Client: The target is ribonuclease P protein subunit p14 from Endopterygota.

Target sequence: MRYLDVSLELPNDSNREISAVFLKKHVMQAVKKLFGAVGAKSQVDILKYNVSDRRFVLRCQSDSYVRLRAALTLASDYEGEPCVYTVHKASANLLSLAADSRTFVH

Starting nanobody sequence: EVQLVESGGGLVQPGRSLTLSCAASGFTFGFVLMGWYRQAPGKQRELVAAIIEGELEYADSVKGRFTISRDNAKNSIYLQMNSLRPEDTALYYCAAIIKRRYIAYTYWGQGTQVTVSS

Backbone model:
Amino acid sequence: MRYLDVSLELPNDSNREISAVFLKKHVMQAVKKLFGAVGAKSQVDILKYNVSDRRFVLRCQSDSYVRLRAALTLASDYEGEPCVYTVHKASANLLSLAADSRTFVH
Amino acid sequence: EVQLVESGGGLVQPGRSLTLSCAASGFTFGFVLMGWYRQAPGKQRELVAAIIEGELEYADSVKGRFTISRDNAKNSIYLQMNSLRPEDTALYYCAAIIKRRYIAYTYWGQGTQVTVSS
């Protein structure tokens, strides 16, 4: 399993609330756009979603990580609006993800 | 403008090898993805192999048989195709994708035909 600490930026609609269901759908559509139906079989879960910050944790299988990361990097449109996903950290362990955030030196 | 120039396609017998080449010009750096897609008649285009931000990705159907590599100085990629099978017959496209904050730009080559037949 791999865990990604991710945020979504919508520069033209910064106050838009997006449900976890729609967020997952958009991520999966981004994977399918790059990799086709085989890529769309990737299992992705949203675990810790802060709706106001649009900050969340994605969980995926390790063999899907590269495809998921590419889809997040290359996604540029959310329902007709510009978007950017940012992957802040990735880890094999959810606790390490949180610990790394607390110990991170800027 | 980015241009992708492909070479190396052809007709080969099953079990043989072939090397595809793709040279990018017009941009020298900054691709998020550079790699190979293929499309067989009546099928959707699929990823074959790519270099994505320094990491290698292969379709399951080609793992262990195909190898992608990059020559950074020439901004070129190569696809070594070993143990070719008839199901590898397709039009192979070089692709390069760059992302500027909110816009992704995708560039395609013209495609090179690979035919694996007795």

Consultant: All the structures and binding outcomes here are computed predictions, with no experimental measurement behind them.

Client: Numbering straight along each chain, what does K99->G do in the binder's CDR3?

Consultant: K99 hydrogen-bonds to the backbone of target T73 and A75 and rests against L74 and S76. The mutant is predicted to bind far worse, so the starting design remains the running best. No reliable binding arrangement emerges. Glycine has no side chain to reach that backbone, so the loop probably loses an anchor.

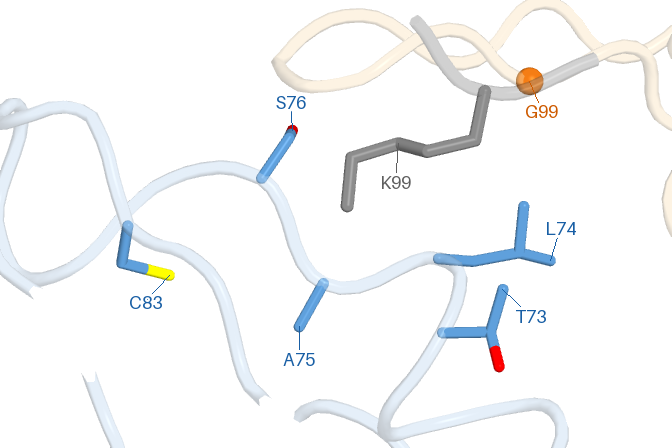
K99->G beside target T73, L74, A75 and S76, with the old side chain in gray, the new residue in orange and target residues in blue. These views use one predicted model apiece and draw its polar contacts as dashes; the text goes by what most predictions agree on, which may be fewer bonds.

Client: What about K99->R, replacing the same lysine and its bonds to target T73 and A75?

Consultant: This edit is expected to help, and the mutant becomes the running best. R99 keeps the lysine's contacts and adds a hydrogen bond to the backbone of target C83, while binder L33 comes against target F35. Arginine's broad, branched tip can donate hydrogen bonds in several directions, which likely suits this cluster of backbone carbonyls.

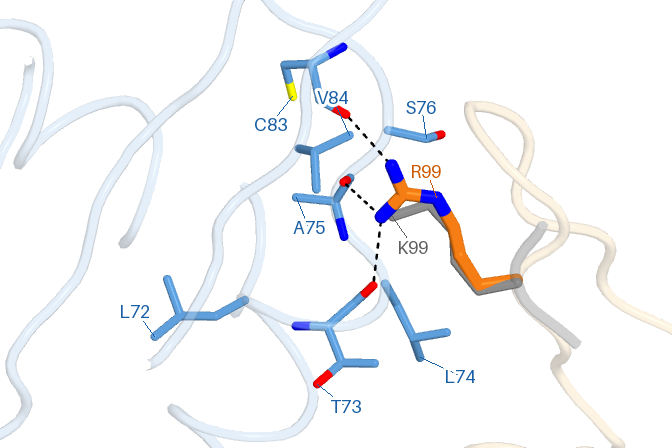
K99->R with target T73, A75, C83 and their neighbors.

Client: And R99->A, where arginine bonds to the backbone of target T73, A75 and C83?

Consultant: Predicted binding is far worse, and R99 stays. The binder cannot be placed with any certainty. As with glycine, the likely problem is that alanine has neither the length nor the side-chain donors to reach those carbonyls.

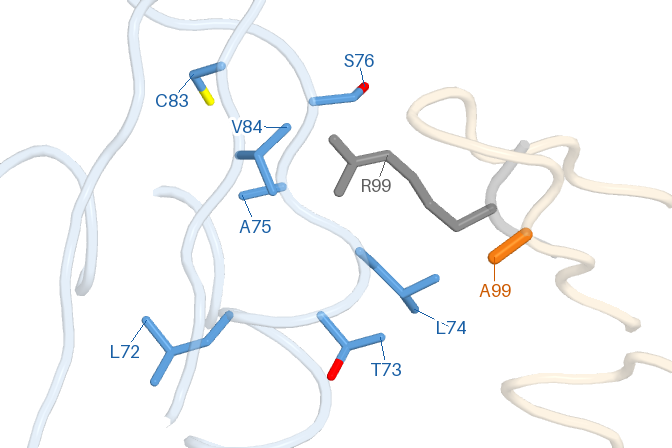
R99->A laid onto the earlier design's pose, with target T73, A75 and C83.

Client: In CDR1, how does V32->N fare?

Consultant: V32 lies against target T73 and L74. The edit is predicted to destabilize the complex and is dropped. N32 only grazes target T73, the binder shifts, and binder Y37 loses its hydrogen bond to the backbone of target L34. A small polar amide is probably a poor partner for the greasy side chain of target L74.

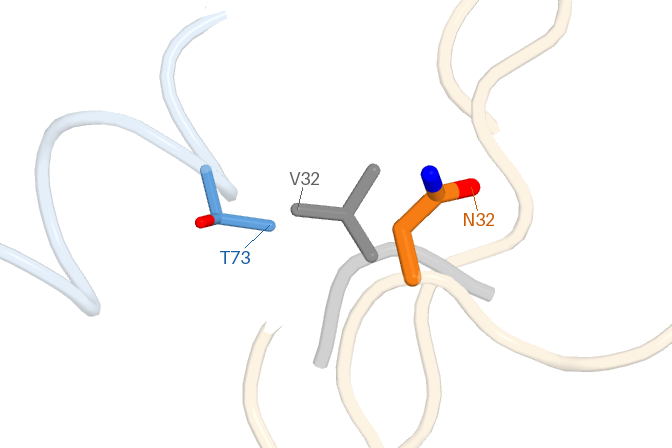
V32->N near target T73, with the old binder laid onto the new pose.

Client: What happens with E53->R in CDR2?

Consultant: E53 makes only light contact with target R69 and T73. Arginine here is expected to hurt, so the running best is unchanged. R53 just brushes target T73, and among other rearrangements binder I52 loses touch with target V66. Bringing a positive charge near target R69 may be the cost.

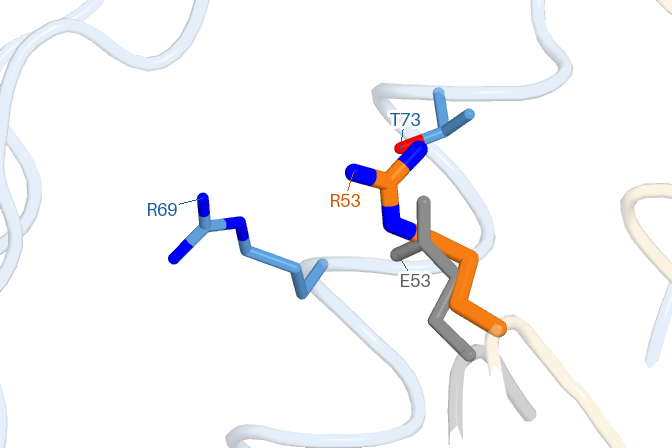
E53->R alongside target R69 and T73.

Client: Suppose the valine against target T73 and L74 is changed by V32->Y.

Consultant: That mutant is predicted to bind about as well, and V32 is retained. Y32 keeps those contacts, reaches target A70 and hydrogen-bonds to T73, but binder L33 and I52 lose contact with target F35 and V66, respectively. The gains and losses may cancel. Unlike asparagine, both valine and tyrosine offer target L74 a nonpolar surface.

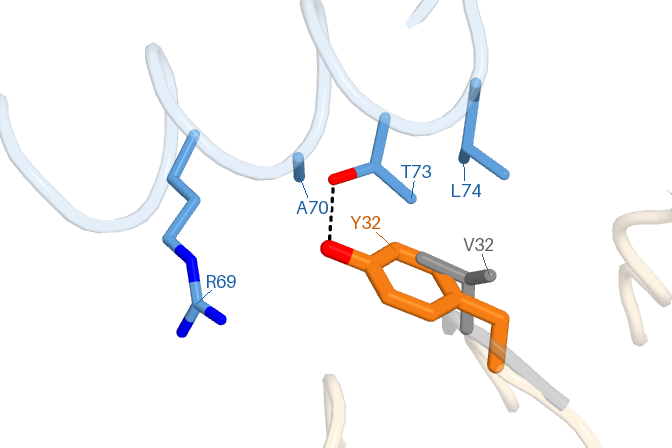
V32->Y among target R69, A70, T73 and L74.

Client: What does E57->Y do in CDR2?

Consultant: E57 forms a salt bridge with target R67 and touches V66. The mutant is predicted to bind worse, so glutamate stays. Y57 leans on target F35 and R67, but the salt bridge is gone, as is the hydrogen bond from binder Y37 to target L34. The ring's contacts apparently do not repay the loss of charge pairing.

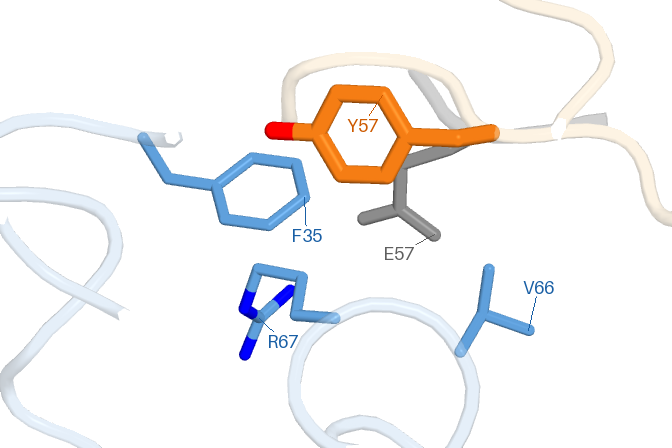
E57->Y with target F35, V66 and R67.

Client: How about L33->F in CDR1?

Consultant: Binder L33 sits against target F35. This edit is expected to hurt badly and is not kept. There is no dependable model of the complex from which to read new contacts. One possibility is that the larger, rigid ring cannot fit where leucine does.

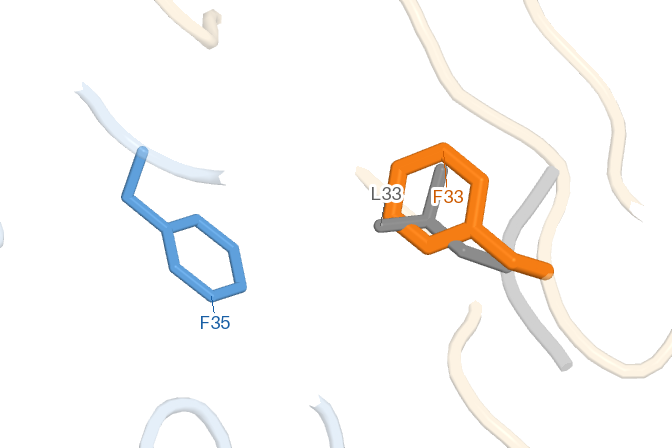
L33->F laid onto the earlier design's pose, next to target F35.

Client: Back in CDR3, what comes of A104->W?

Consultant: A104 only skims target L74 and S76. Tryptophan is predicted to destabilize the complex severely, leaving the running best as it is. The binder finds no convincing placement, perhaps because the bulky indole needs more room than this spot offers.

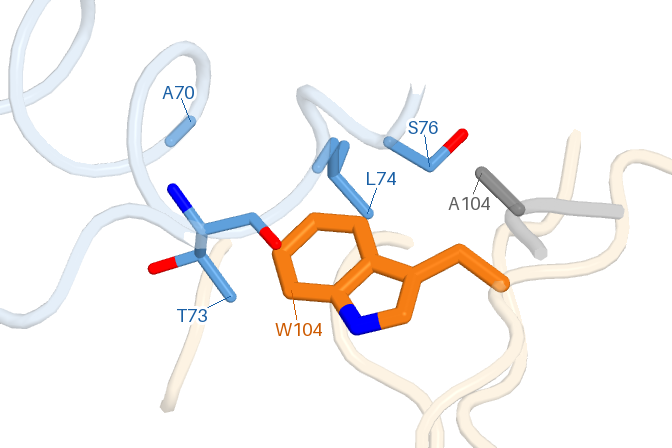
A104->W laid onto the earlier design's pose, with target A70, T73, L74 and S76.

Client: And Y102->F, in the same loop?

Consultant: Y102 nestles against target P11, P82 and V84. Predicted binding is essentially unchanged, and tyrosine stays. F102 meets the same nonpolar residues, which suggests that the ring does the work and the hydroxyl adds little.

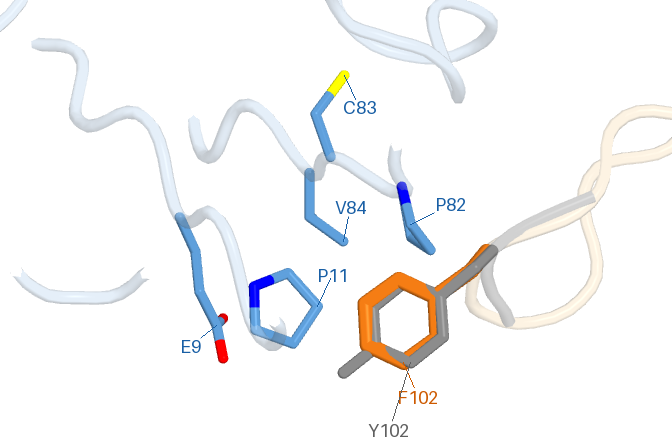
Y102->F near target E9, P11, P82 and V84.

Client: What does A104->M do, where alanine just reaches target L74 and S76?

Consultant: The mutant is predicted to bind far better and becomes the running best, carrying both R99 and M104. The methionine lies against target K33 and L74, and its backbone hydrogen-bonds to target S76. Binder R99 also gains contact with target V84. A slim, flexible side chain can probably fill space that alanine leaves empty, bending where tryptophan cannot.

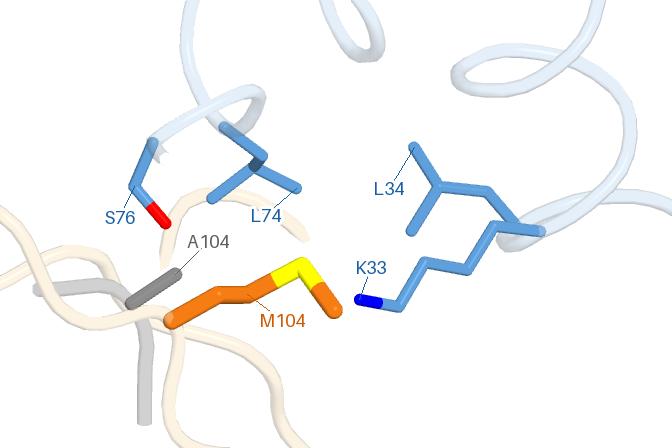
A104->M with target K33, L34, L74 and S76.

Client: On that background, what about E53->L?

Consultant: Here E53 has only a glancing contact with target T73. Leucine is predicted to stabilize the complex and joins R99 and M104 in the running best. L53 settles against target R69, although binder V32 loses contact with target T73. Leucine may exploit the nonpolar stem of that arginine without the repulsion a positive side chain would bring.

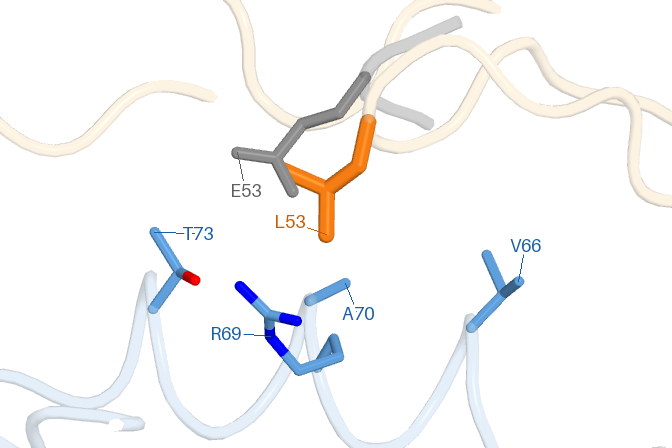
E53->L among target V66, R69, A70 and T73.

Client: How does Y102->F fare in this running best?

Consultant: Y102 still touches target P11, P82 and V84, and its backbone now hydrogen-bonds to target S76. Again the edit is expected to make no real difference, and it is not carried forward. F102 preserves all of this, so the hydroxyl looks dispensable here too, though binder M104 loses its backbone bond to target S76.

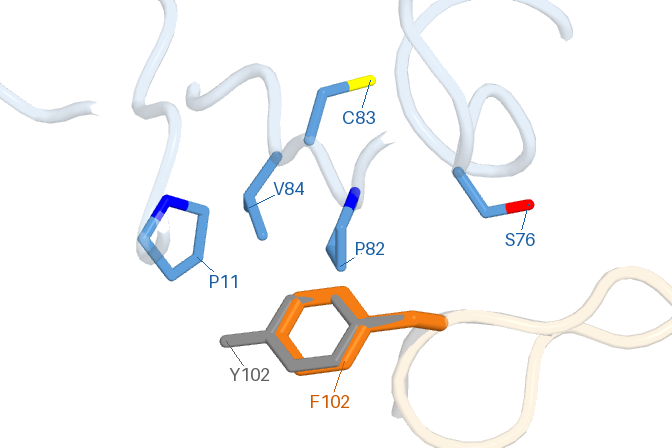
Y102->F with target P11, S76, P82 and V84.

Client: What about A59->G in CDR2?

Consultant: A59 is only marginally in contact with target R67. The mutant is predicted to bind much the same, so alanine remains. G59 has the same faint contact, suggesting that the methyl group contributes little.

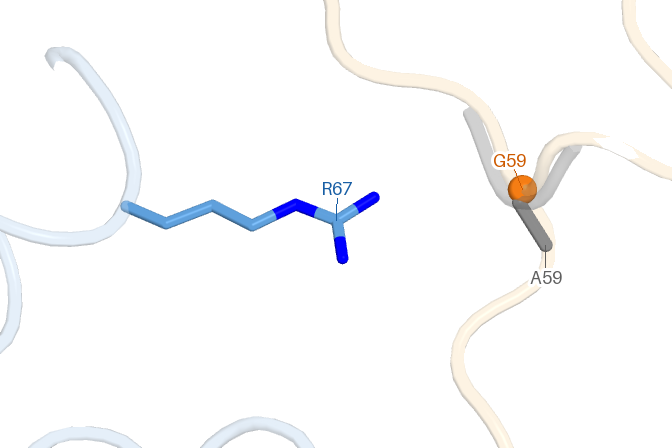
A59->G beside target R67.

Client: What follows from M104->Y?

Consultant: In the running best, M104 touches target K33, L34 and L74, with a backbone hydrogen bond to S76. Tyrosine is expected to hurt greatly, and methionine stays. No trustworthy arrangement of the complex results. Taken with tryptophan, this suggests that the site accepts a flexible chain but not a large, rigid ring.

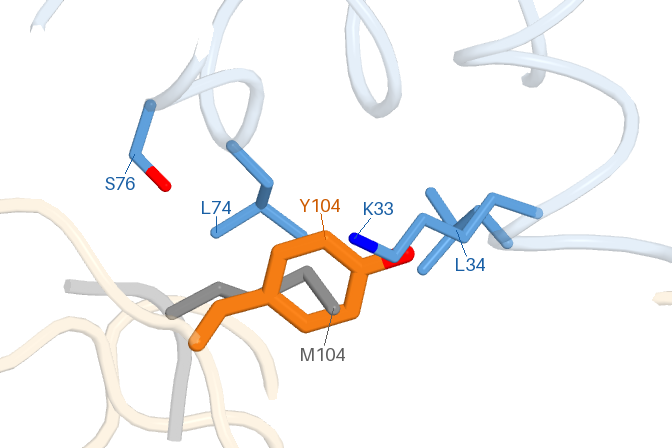
M104->Y among target K33, L34, L74 and S76.

Client: And Y58->F in CDR2?

Consultant: Y58 hydrogen-bonds to target R67 through its own backbone. The predicted effect is neutral, and Y58 is kept. F58 makes the same bond, which needs no side-chain hydroxyl, and that probably explains the tolerance.

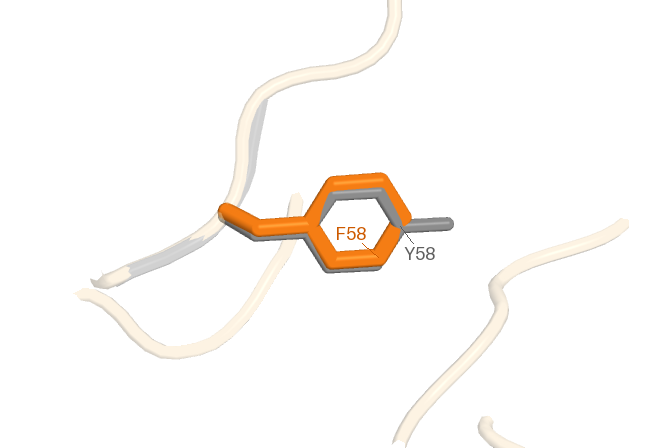
A close-up of Y58->F in the binder.

Client: What does I103->T do in CDR3?

Consultant: I103 merely brushes target S76. The edit is expected neither to help nor to hurt, so the running best stands. T103 is just as loosely engaged, so this side chain likely matters little to the interface despite its well-connected neighbors.

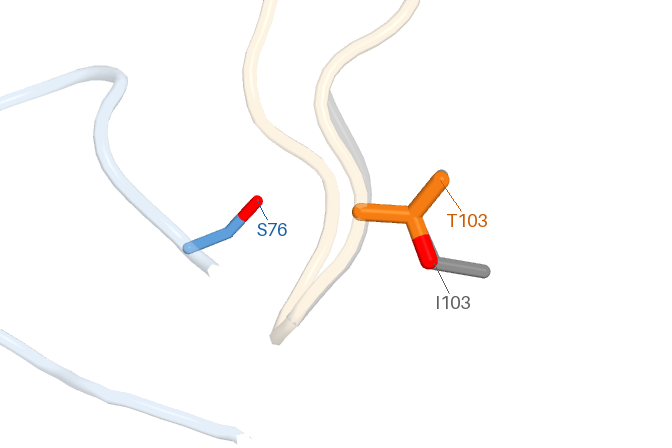
I103->T next to target S76.

Client: How about E57->L, at the glutamate that touches target V66 and pairs with R67?

Consultant: Leucine is predicted to destabilize the complex, and E57 stays. L57 contacts target F35 and R67 but cannot form the salt bridge, and binder Y58 loses its backbone bond to target R67. Since tyrosine also falls short, the negative charge is probably what counts.

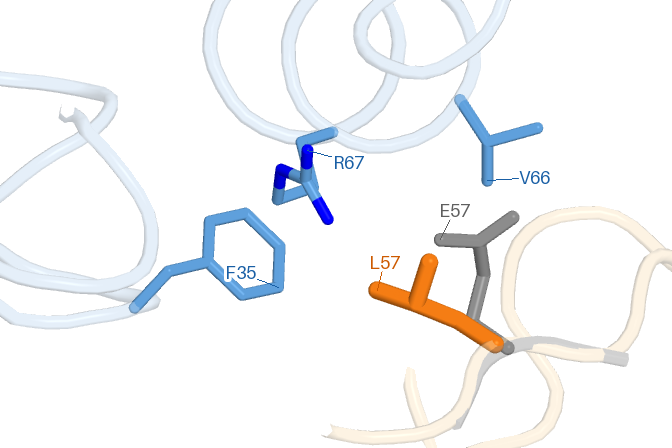
E57->L alongside target F35, V66 and R67.

Client: What happens with Y102->A?

Consultant: Y102 covers target P11, P82 and V84 and bonds to S76 through its backbone. This mutant is predicted to bind worse and is set aside. A102 retains only a slight contact with target S76, and binder R99 loses its hydrogen bond to target T73. The ring, which phenylalanine preserves, likely both covers the nonpolar patch and steadies the loop.

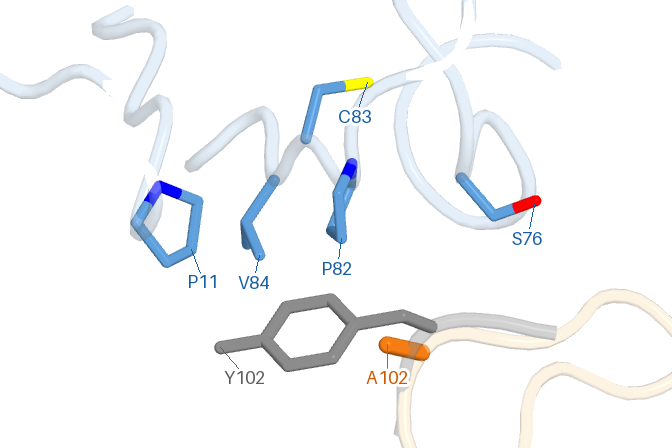
Y102->A with target P11, S76, P82 and V84.

Client: Which design is best overall?

Consultant: The one carrying E53->L/K99->R/A104->M. It is predicted to bind far better than the start, with a confidently modelled interface.

Its sequence: EVQLVESGGGLVQPGRSLTLSCAASGFTFGFVLMGWYRQAPGKQRELVAAIILGELEYADSVKGRFTISRDNAKNSIYLQMNSLRPEDTALYYCAAIIRRRYIMYTYWGQGTQVTVSS

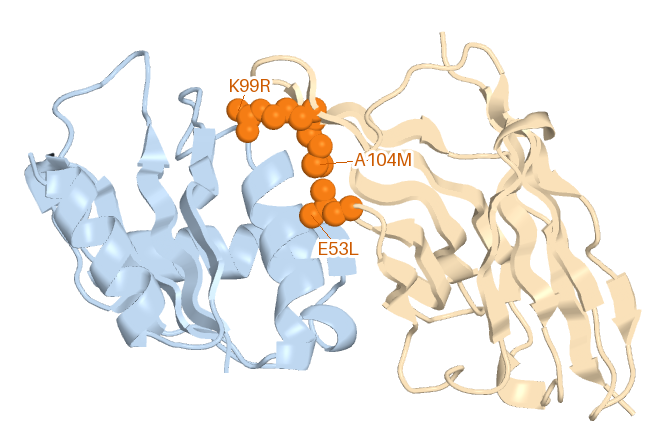
The whole final complex, with the target in pale blue, the binder in pale orange and the side chains that differ from the start as orange spheres.

Client: So what does this target want from a binder?

Consultant: In CDR3, the predictions favor a long, positive hydrogen-bond donor at 99, with arginine ahead of lysine, to engage the backbone of target T73, A75 and C83. They favor flexible, nonpolar methionine at 104 against target K33, L34 and L74, and tyrosine or phenylalanine at 102 over target P11, P82 and V84.

In the other loops, they favor glutamate at 57 to pair with target R67, leucine at 53 against target R69, leucine at 33 against target F35, and valine or tyrosine at 32 beside target L74. Binder positions 58, 59 and 103 tolerate the modest changes tried. Binder Y37, L47 and I52 also meet the target around L34 and F35, but no edit tests them.

The predictions argue against cutting back the binder's side chains at 99 or 102, putting aromatic rings at 33 or 104, removing the charge at 57, or placing arginine at 53 or asparagine at 32.